The target is a DUF5659 domain-containing protein from Lachnospiraceae.

Target sequence: MVSSNITGKKYDPASVAYIANIKQSYLYLRNNANLLDILYTNTKSGSLVFVFEKNDQLKELYELWNRHELV

Starting nanobody, numbered sequentially along the chain: QVQLQESGGGLVQAGGSLRLSCAASGTDSSSHRTGWYRQAPGKQREWVAGILTEGVTQYADFVKGRFTISRDNAKNTVFLQMNSLKPEDTAVYYCNRTTVNPVDWDTPWGKGTQVTVSS

The two are predicted to dock like this:
């Protein structure tokens, strides 16, 4: 289990989704996806990676996102 | 299409060291997270360490600086350097990979590599 210093939650890193797309992450959060962690990359871009629980809810959001229907 | 192969396990006395390798076959240019996991008989599989392609590393609390995860220059192989080994580190060690942005709903496990630490 990983323990997040951001959310205080514990999670299995083999059972989560890693999302670096900021719009996708925002829309997931707006639709109540379970945020487990945020990782800061140490690359020159300084990007964030959002960590979400993989569950049936996220699968539906993922499908809506891919169809350009997630609002 | 990316397949992972664990190697480098063996028998070692307590206090010893081993270096595990997680070699990727096939082509993979995507951003991803590679993790090491272990499973002892009768126990649940537990996460040990992880590394993003961007170089961010994470470790389980029980590691406490004894293990180091790294990537090689070719970026096709992830290593776990295991120092100060204890009998409780005895387990089958697995590596696994998860992509960033396309969600990977299927995370198959390999056969692993056995690590045995004798007292």
């Amino acid at each position: 289990m990983v323990s997040s210093n951001i959310t205080g939650k514990k999670y299995d890193p083999a059972s989560v989704a890693y999302i670096a797309n900021i719009k996708q992450s925002y829309l997931y959060l707006r639709n109540n996806a379970n945020l487990l962690d945020i990782l800061y990359t140490n690359t020159k871009s300084g990007s964030l990676v959002f960590v979400f629980e993989k569950n049936d809810q996220l699968k539906e959001l993922y499908e809506l996102w891919n169809r350009h229907e997630l609002v | 299409q990316v397949q992972l192969q664990e190697s480098g396990g063996g028998l070692v006395q307590a206090g010893g060291s081993l270096r595990l390798s997680c070699a990727a076959s096939g082509t993979d240019s995507s951003s991803h997270r590679t993790g090491w996991y272990r499973q002892a008989p009768g126990k649940q599989r537990e996460w040990v360490a992880g590394i993003l392609t961007e170089g961010v590393t994470q470790y389980a609390d029980f590691v406490k600086g004894r293990f180091t995860i790294s990537r090689d220059n070719a970026k096709n192989t992830v290593f776990l350097q295991m120092n100060s080994l204890k009998p409780e580190d005895t387990a089958v060690y697995y590596c696994n990979r998860t992509t960033v942005n396309p969600v990977d709903w299927d995370t198959p496990w390999g056969k692993g590599t056995q690590v045995t630490v004798s007292s």

Every structure and binding outcome here was computed, and none was measured.

The first candidate changed the binder's Leu52 to Lys in CDR2 and Thr99 to Asn in CDR3, and was a far poorer predicted binder. Leu52 had only grazed the target's Leu39, and Thr99 its Tyr18, yet the variant could not be placed reliably. A charge beside a leucine may be unwelcome, but such faint contacts hardly explain so large a loss. The starting design remained the running best.

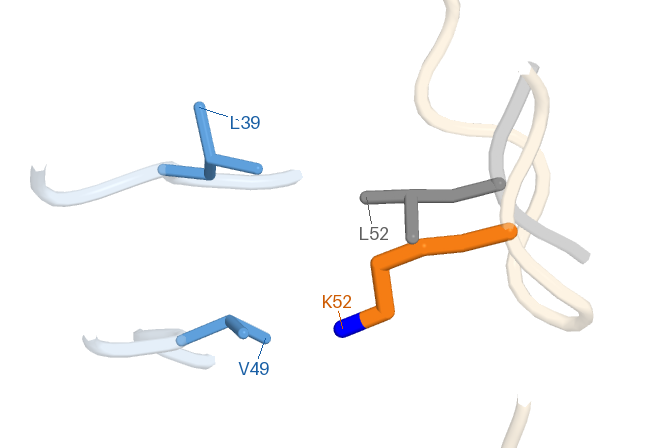
Leu52 to Lys near the target's Leu39 and Val49, with the old side chain gray, the new one orange and target residues blue. Here and below, any dashes link polar atoms that lie close in one sampled model; the discussion ignores those that don't recur across predictions.

With the binder's Val56 to Tyr in CDR2 and Asn101 to Asp in CDR3, the modelled interaction was essentially unchanged. Like Asn, Asp101 paired backbone to backbone with the target's Tyr18 and hydrogen-bonded to the backbone of its Ala20 and Asn21, while adding packing on Ile19 and Asn21. The binder's residues 54 and 56, however, stopped resting on the target's Thr41. Gains and losses may have cancelled, and neither substitution was kept.

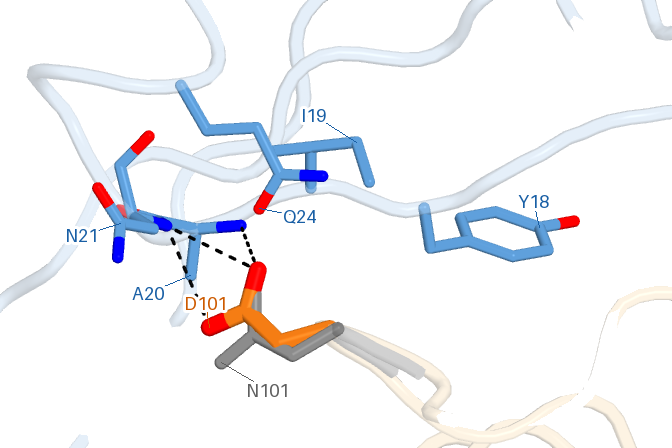
Asn101 to Asp beside the target's Tyr18 to Asn21 and Gln24.

Changing the binder's Thr98 to Val and Thr99 to Asp, both in CDR3, made no real difference to the score. Valine, which has threonine's shape without its hydroxyl, still lay against the target's Tyr18, and Asp99 merely brushed that residue, as Thr had. Neither hydroxyl seemed essential, and the running best stood.

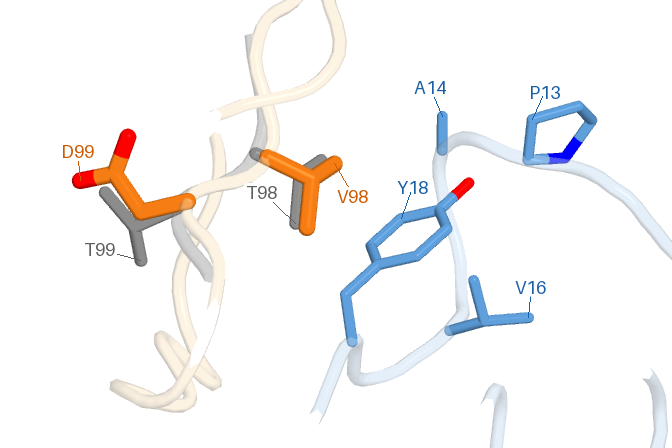
Thr98 to Val and Thr99 to Asp near the target's Pro13, Ala14, Val16 and Tyr18.

Next came the binder's Arg33 to Leu in CDR1 and Val56 to Pro, giving a comparable predicted binder that was not adopted. Leu33 still packed on the target's Tyr18, although arginine's hydrogen bond to it and contact with Pro13 were gone. CDR2 again let go of the target's Thr41, while the framework's Trp47 reached the target's Met1. The hydrogen bond from position 33 therefore looked dispensable.

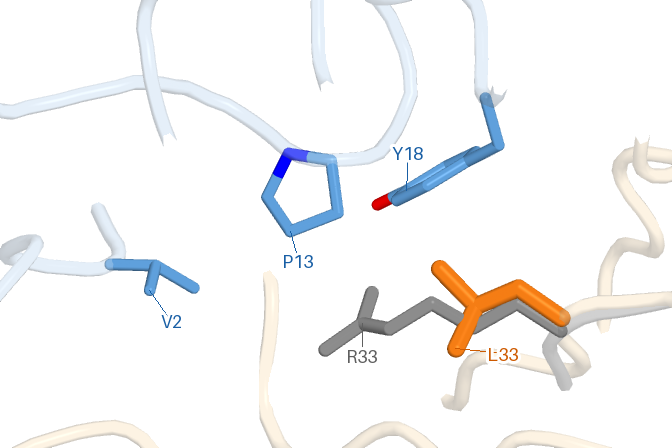
Arg33 to Leu with the target's Val2, Pro13 and Tyr18.

A candidate carrying Asn101 to Trp and Thr107 to Leu, both in CDR3, was inferior by the score and was dropped. No dependable binding position emerged. Thr107 had only skimmed the target's Ala14 and Lys54, whereas Asn101 had been hydrogen-bonded along its Tyr18 to Asn21 stretch. A bulky indole probably could not replace that small polar side chain, though Leu107 may have contributed.

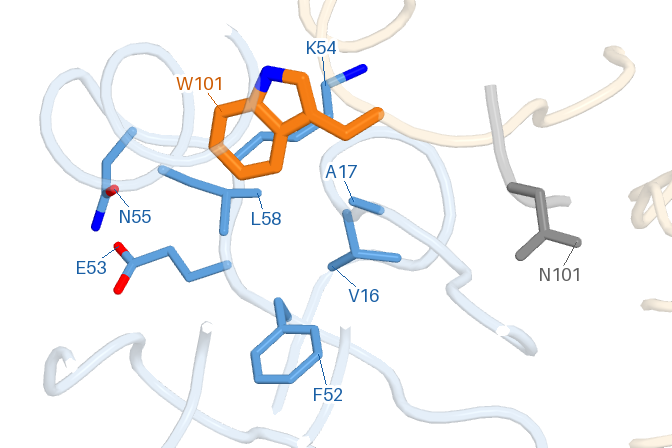
Asn101 to Trp overlaid on the earlier pose, with the target's Val16, Ala17, Phe52 to Asn55 and Leu58.

When Asn101 to Asp was paired with Gly55 to Asp in CDR2, the modelled interaction got stronger. Asp101 preserved the hydrogen bonds to the target's backbone and added packing on its Ile19. A carboxylate is a good acceptor for backbone NH groups, which may suit this loop. The binder's position 55 had no lasting contact before or after, and its Glu54 and Val103 lost links to the target's Thr41 and Tyr62, respectively. Since Asp101 had brought no gain alongside Tyr56, the credit was uncertain. Both aspartates entered the running best.

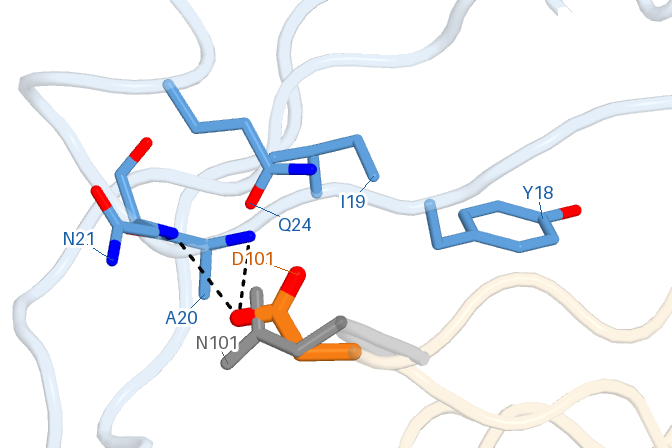
Asn101 to Asp among the target's Tyr18, Ile19, Ala20, Asn21 and Gln24.

The binder's Arg33 to Ile and Asp101 to Thr together weakened the modelled interaction. Ile33 packed on the target's Tyr18 without a hydrogen bond, much as Leu had. Thr101 lost the aspartate's hydrogen bonds, and other CDR3 residues loosened from the target's Tyr18, Lys54 and Tyr62. A new bond from the binder's Gln58 to the target's Tyr11 did not compensate. Short, branched threonine seemed the likelier cause, and the pair was discarded.

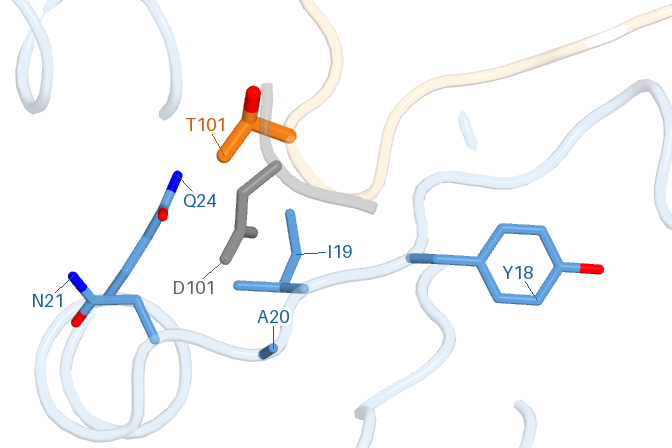
Asp101 to Thr facing the target's Tyr18 to Asn21 and Gln24.

Substituting Asp101 to Tyr and Trp105 to Tyr in CDR3 gave a far poorer predicted binder, whose placement was unresolved. Trp105 had spread across the target's Lys54, Leu58, Lys59 and Tyr62, where a broad ring can cover both hydrophobic residues and the carbon stems of lysines. Shrinking that ring, crowding position 101, or both could have been responsible. The running best was retained.

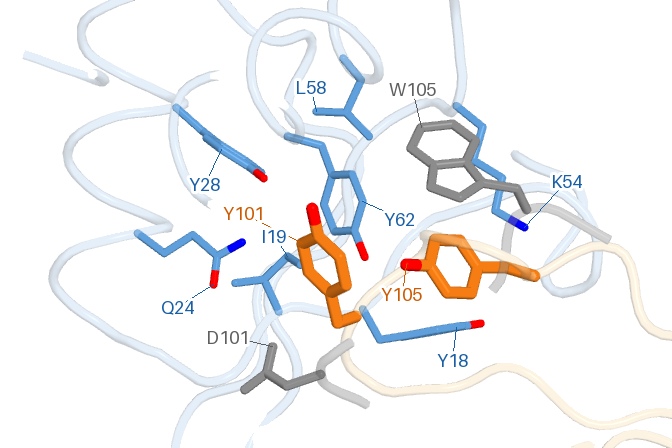
Asp101 to Tyr and Trp105 to Tyr overlaid on the earlier pose, with target residues including Tyr18, Lys54, Leu58 and Tyr62.

The candidate with Arg33 to Asp in CDR1 and Glu54 to Ile in CDR2 was far inferior by the score, and it too lacked a trustworthy pose. The binder's Glu54 had held no stable contact in the running best, but Arg33 had lain on the target's Tyr18 and hydrogen-bonded to it. A short, negative side chain plausibly covers that ring badly, although Ile54 could not be cleared. Neither was kept.

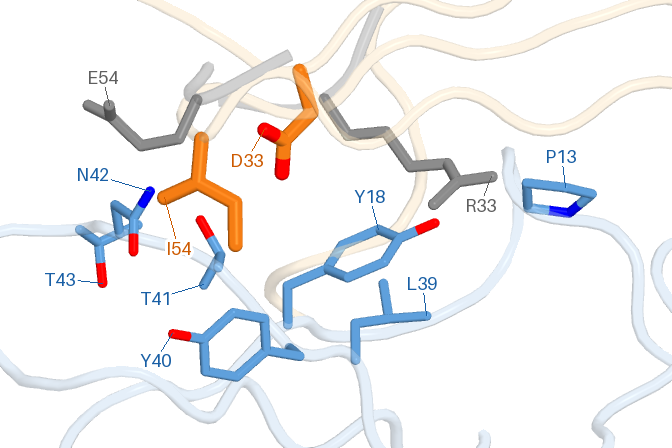
Arg33 to Asp and Glu54 to Ile overlaid on the earlier pose, with the target's Pro13, Tyr18 and Leu39 to Thr43.

Taking the binder's Arg33 to Met and Asp101 back to Asn left predicted binding about level. Met33 packed on the target's Tyr18 without a hydrogen bond, and Asn101 made the same hydrogen bonds as Asp while losing the target's Ile19. Both positions apparently accepted these conservative shapes, but the running best kept Arg33 and Asp101.

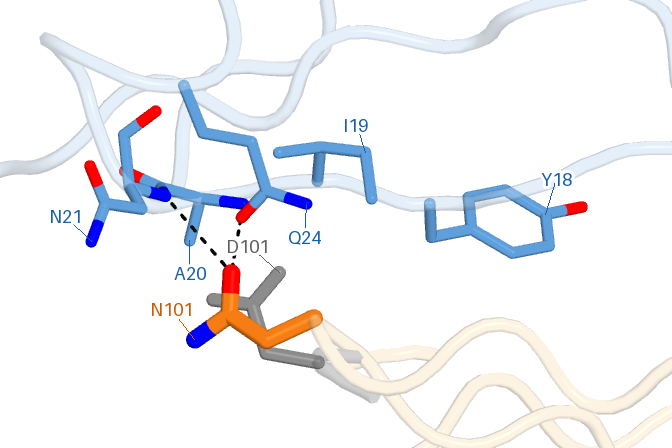
Asp101 to Asn alongside the target's Tyr18 to Asn21 and Gln24.

Ser31 to Arg and Arg33 to Met, both in CDR1, produced a better predicted binder. Ser31 had made no persistent contact, whereas the longer Arg31 lightly touched the target's Ala20, Thr41, Ser47 and Val49. Met33 again lay on the target's Tyr18, and the binder's Asp101 stopped packing on the target's Ile19. The added reach of Arg31 may have helped, but its contacts were tenuous and it was not tested alone. This became the running best.

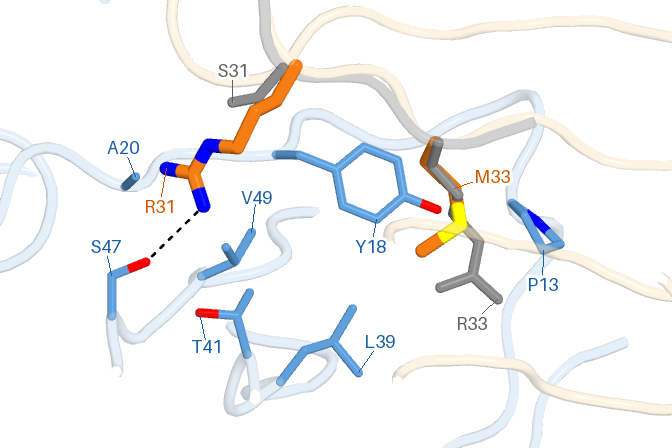
Ser31 to Arg and Arg33 to Met with target residues including Tyr18, Ala20, Thr41, Ser47 and Val49.

With Val103 to Phe and Trp105 to Leu in CDR3, the modelled interaction got much weaker. Phe103 left valine's place on the target's Ala17 and Tyr62 to take over tryptophan's patch of Lys54, Leu58, Lys59 and Tyr62, while Leu105 came away. The binder shifted, gaining some CDR2 contacts but pulling its framework Tyr37 off the target's Ala14 and its Trp47 off the target's Met1. Filling the patch from another position apparently disturbed the wider fit, so the candidate was set aside.

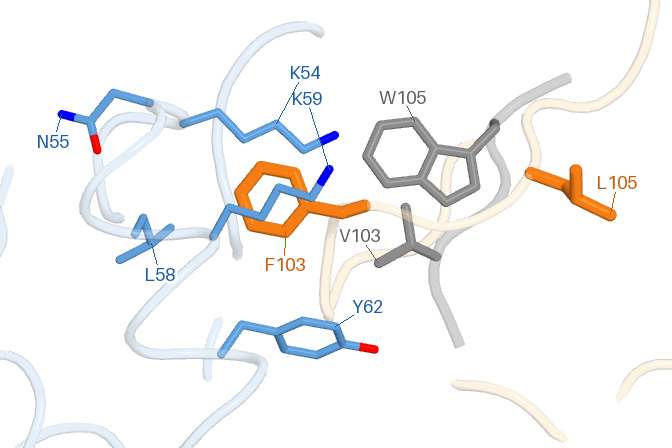
Val103 to Phe and Trp105 to Leu, with the old binder overlaid on the new pose, beside the target's Lys54, Asn55, Leu58, Lys59 and Tyr62.

The CDR3 substitutions Val100 to Ile and Pro102 to Asp were superior by the score. Ile100 stayed on the target's Tyr18 and Ala20, though not on its Val49. Proline had made no lasting contact, but Asp102 hydrogen-bonded to the target's Tyr62, whose hydroxyl is a natural partner for a carboxylate. The binder's Asp101 gained packing on the target's Asn21, while Val103 and Trp105 lost the target's Ala17 and Tyr62, respectively. The new bond offered a plausible, unproven explanation, and both substitutions joined the running best.

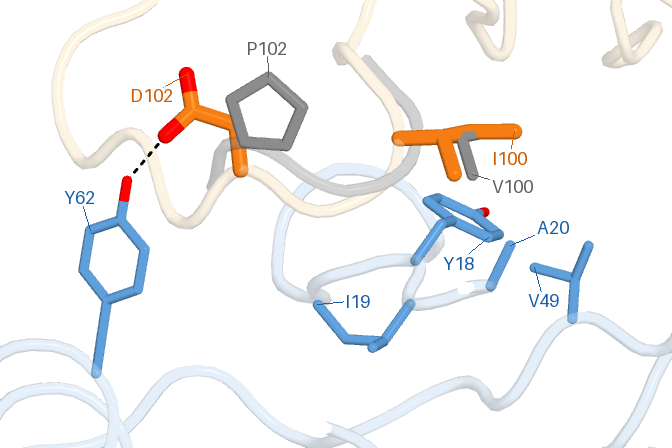
Val100 to Ile and Pro102 to Asp with the target's Tyr18, Ile19, Ala20, Val49 and Tyr62.

Returning the binder's Ile100 to Val while changing Asp101 to Thr made a far poorer predicted binder. Val100 kept its packing and even formed a backbone hydrogen bond with the target's Ala20, but Thr101 disengaged from the target's Tyr18, Ala20 and Asn21. Extra CDR3 packing on the target's Ala17 and Tyr62 did not offset this. As valine had served in earlier designs, suspicion again fell mainly on threonine. The running best held.

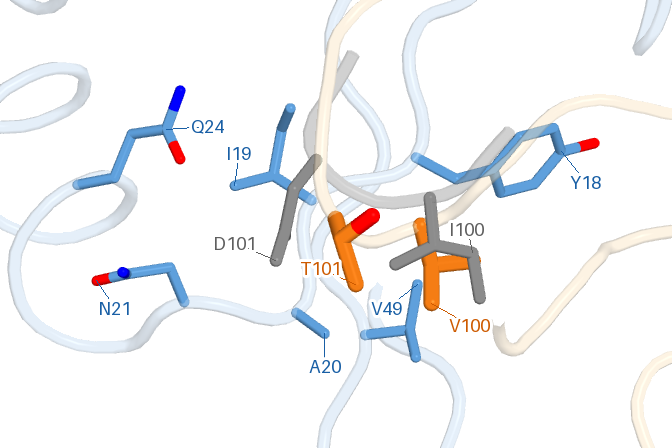
Ile100 to Val and Asp101 to Thr near the target's Tyr18 to Asn21, Gln24 and Val49.

The binder's Glu54 to Gln in CDR2, combined with Thr99 to Asn, weakened the modelled interaction and was not carried forward. Glu54 had rested on the target's Thr41 and Thr43, and Gln54 did not. Asn99 still only grazed the target's Tyr18, and CDR3 gained some packing. The lost threonine contacts may have mattered, but Asn99 had also appeared in the first candidate, so the cause stayed open.

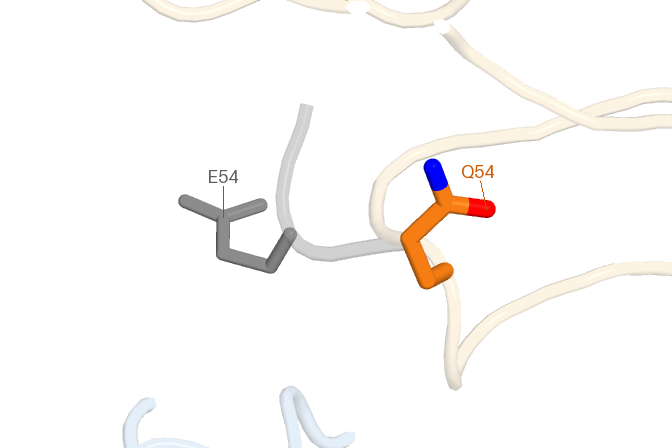
Glu54 to Gln, with the old binder overlaid on the new pose and no target residue near enough to draw.

Arg31 to Pro in CDR1 and Thr98 to Glu in CDR3 proved inferior by the score. Glu98 kept its packing on the target's Tyr18 and added a salt bridge to its Lys54, and the binder's Val56 met the target's Leu39. Pro31, however, lost arginine's light contacts. Proline may have constrained the loop, or the partly covered glutamate may have paid for shedding water. A new salt bridge did not guarantee a gain, and both substitutions were dropped.

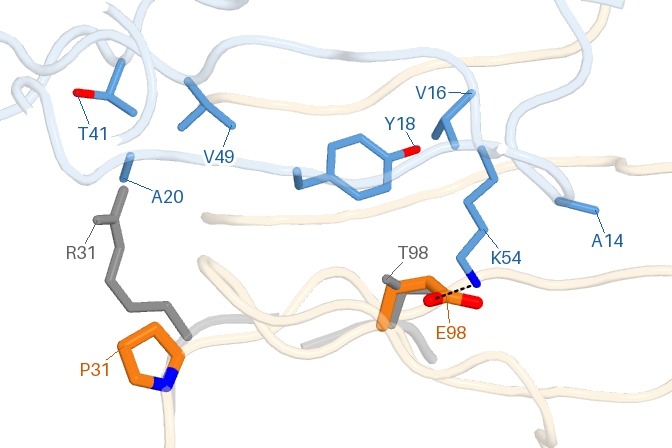
Arg31 to Pro and Thr98 to Glu with target residues including Tyr18, Ala20, Thr41, Val49 and Lys54.

Changing the binder's Asp101 to Tyr and Trp105 to Gln made the modelled interaction much weaker, leaving no credible pose. The pair removed both the aspartate that bonded to the target's backbone and the indole that lay on its Lys54, Asn55 and Lys59. Their separate costs could not be distinguished, and the running best was unchanged.

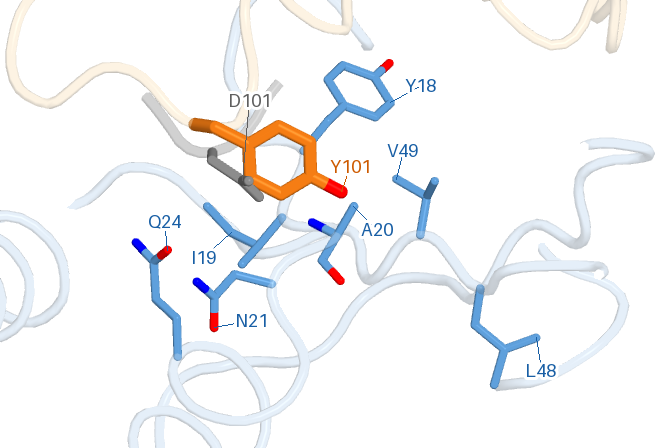
Asp101 to Tyr overlaid on the earlier pose, with the target's Tyr18 to Asn21, Gln24, Leu48 and Val49.

The overall best carried Ser31 to Arg, Arg33 to Met, Gly55 to Asp, Val100 to Ile, Asn101 to Asp and Pro102 to Asp. It was a far better predicted binder than the start, with moderate confidence in its modelled interface.

Final sequence: QVQLQESGGGLVQAGGSLRLSCAASGTDSSRHMTGWYRQAPGKQREWVAGILTEDVTQYADFVKGRFTISRDNAKNTVFLQMNSLKPEDTAVYYCNRTTIDDVDWDTPWGKGTQVTVSS

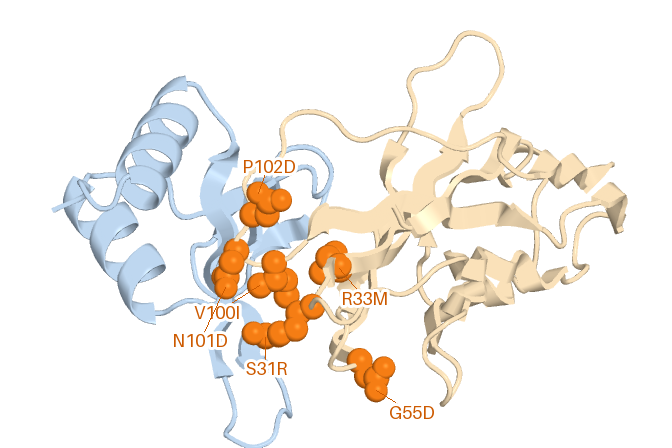
The final complex, with the target pale blue, the binder pale orange and the side chains that differ from the start as orange spheres.

Against this target, the predictions favor a CDR3 anchored at two sites. Binder position 101 calls for Asp or Asn to bond along the target's Tyr18 to Asn21, and position 105 for Trp against the target helix around Lys59. Between them, Asp102 and Val103 meet the target's Tyr62, and the backbone of Asp104 holds its Lys54. The target's Tyr18 is best covered by Met or a similar long side chain at binder position 33, Thr or Val at 98, and Ile or Val at 100.

At the edges, the predictions favor keeping the framework's Tyr37 and Trp47 on the target's Ala14 and Pro13, and CDR2's Leu52, Glu54 and Val56 near its Leu39 to Thr43. The binder's Arg31 and Asp55 accompanied gains, though their roles are unclear. Because substitutions came in pairs, the cautions are inferences: avoid Thr or aromatic residues at binder position 101 and smaller residues at 105, and be wary of Pro31, Asp33, Lys52, Glu98, Asn99 and Phe103.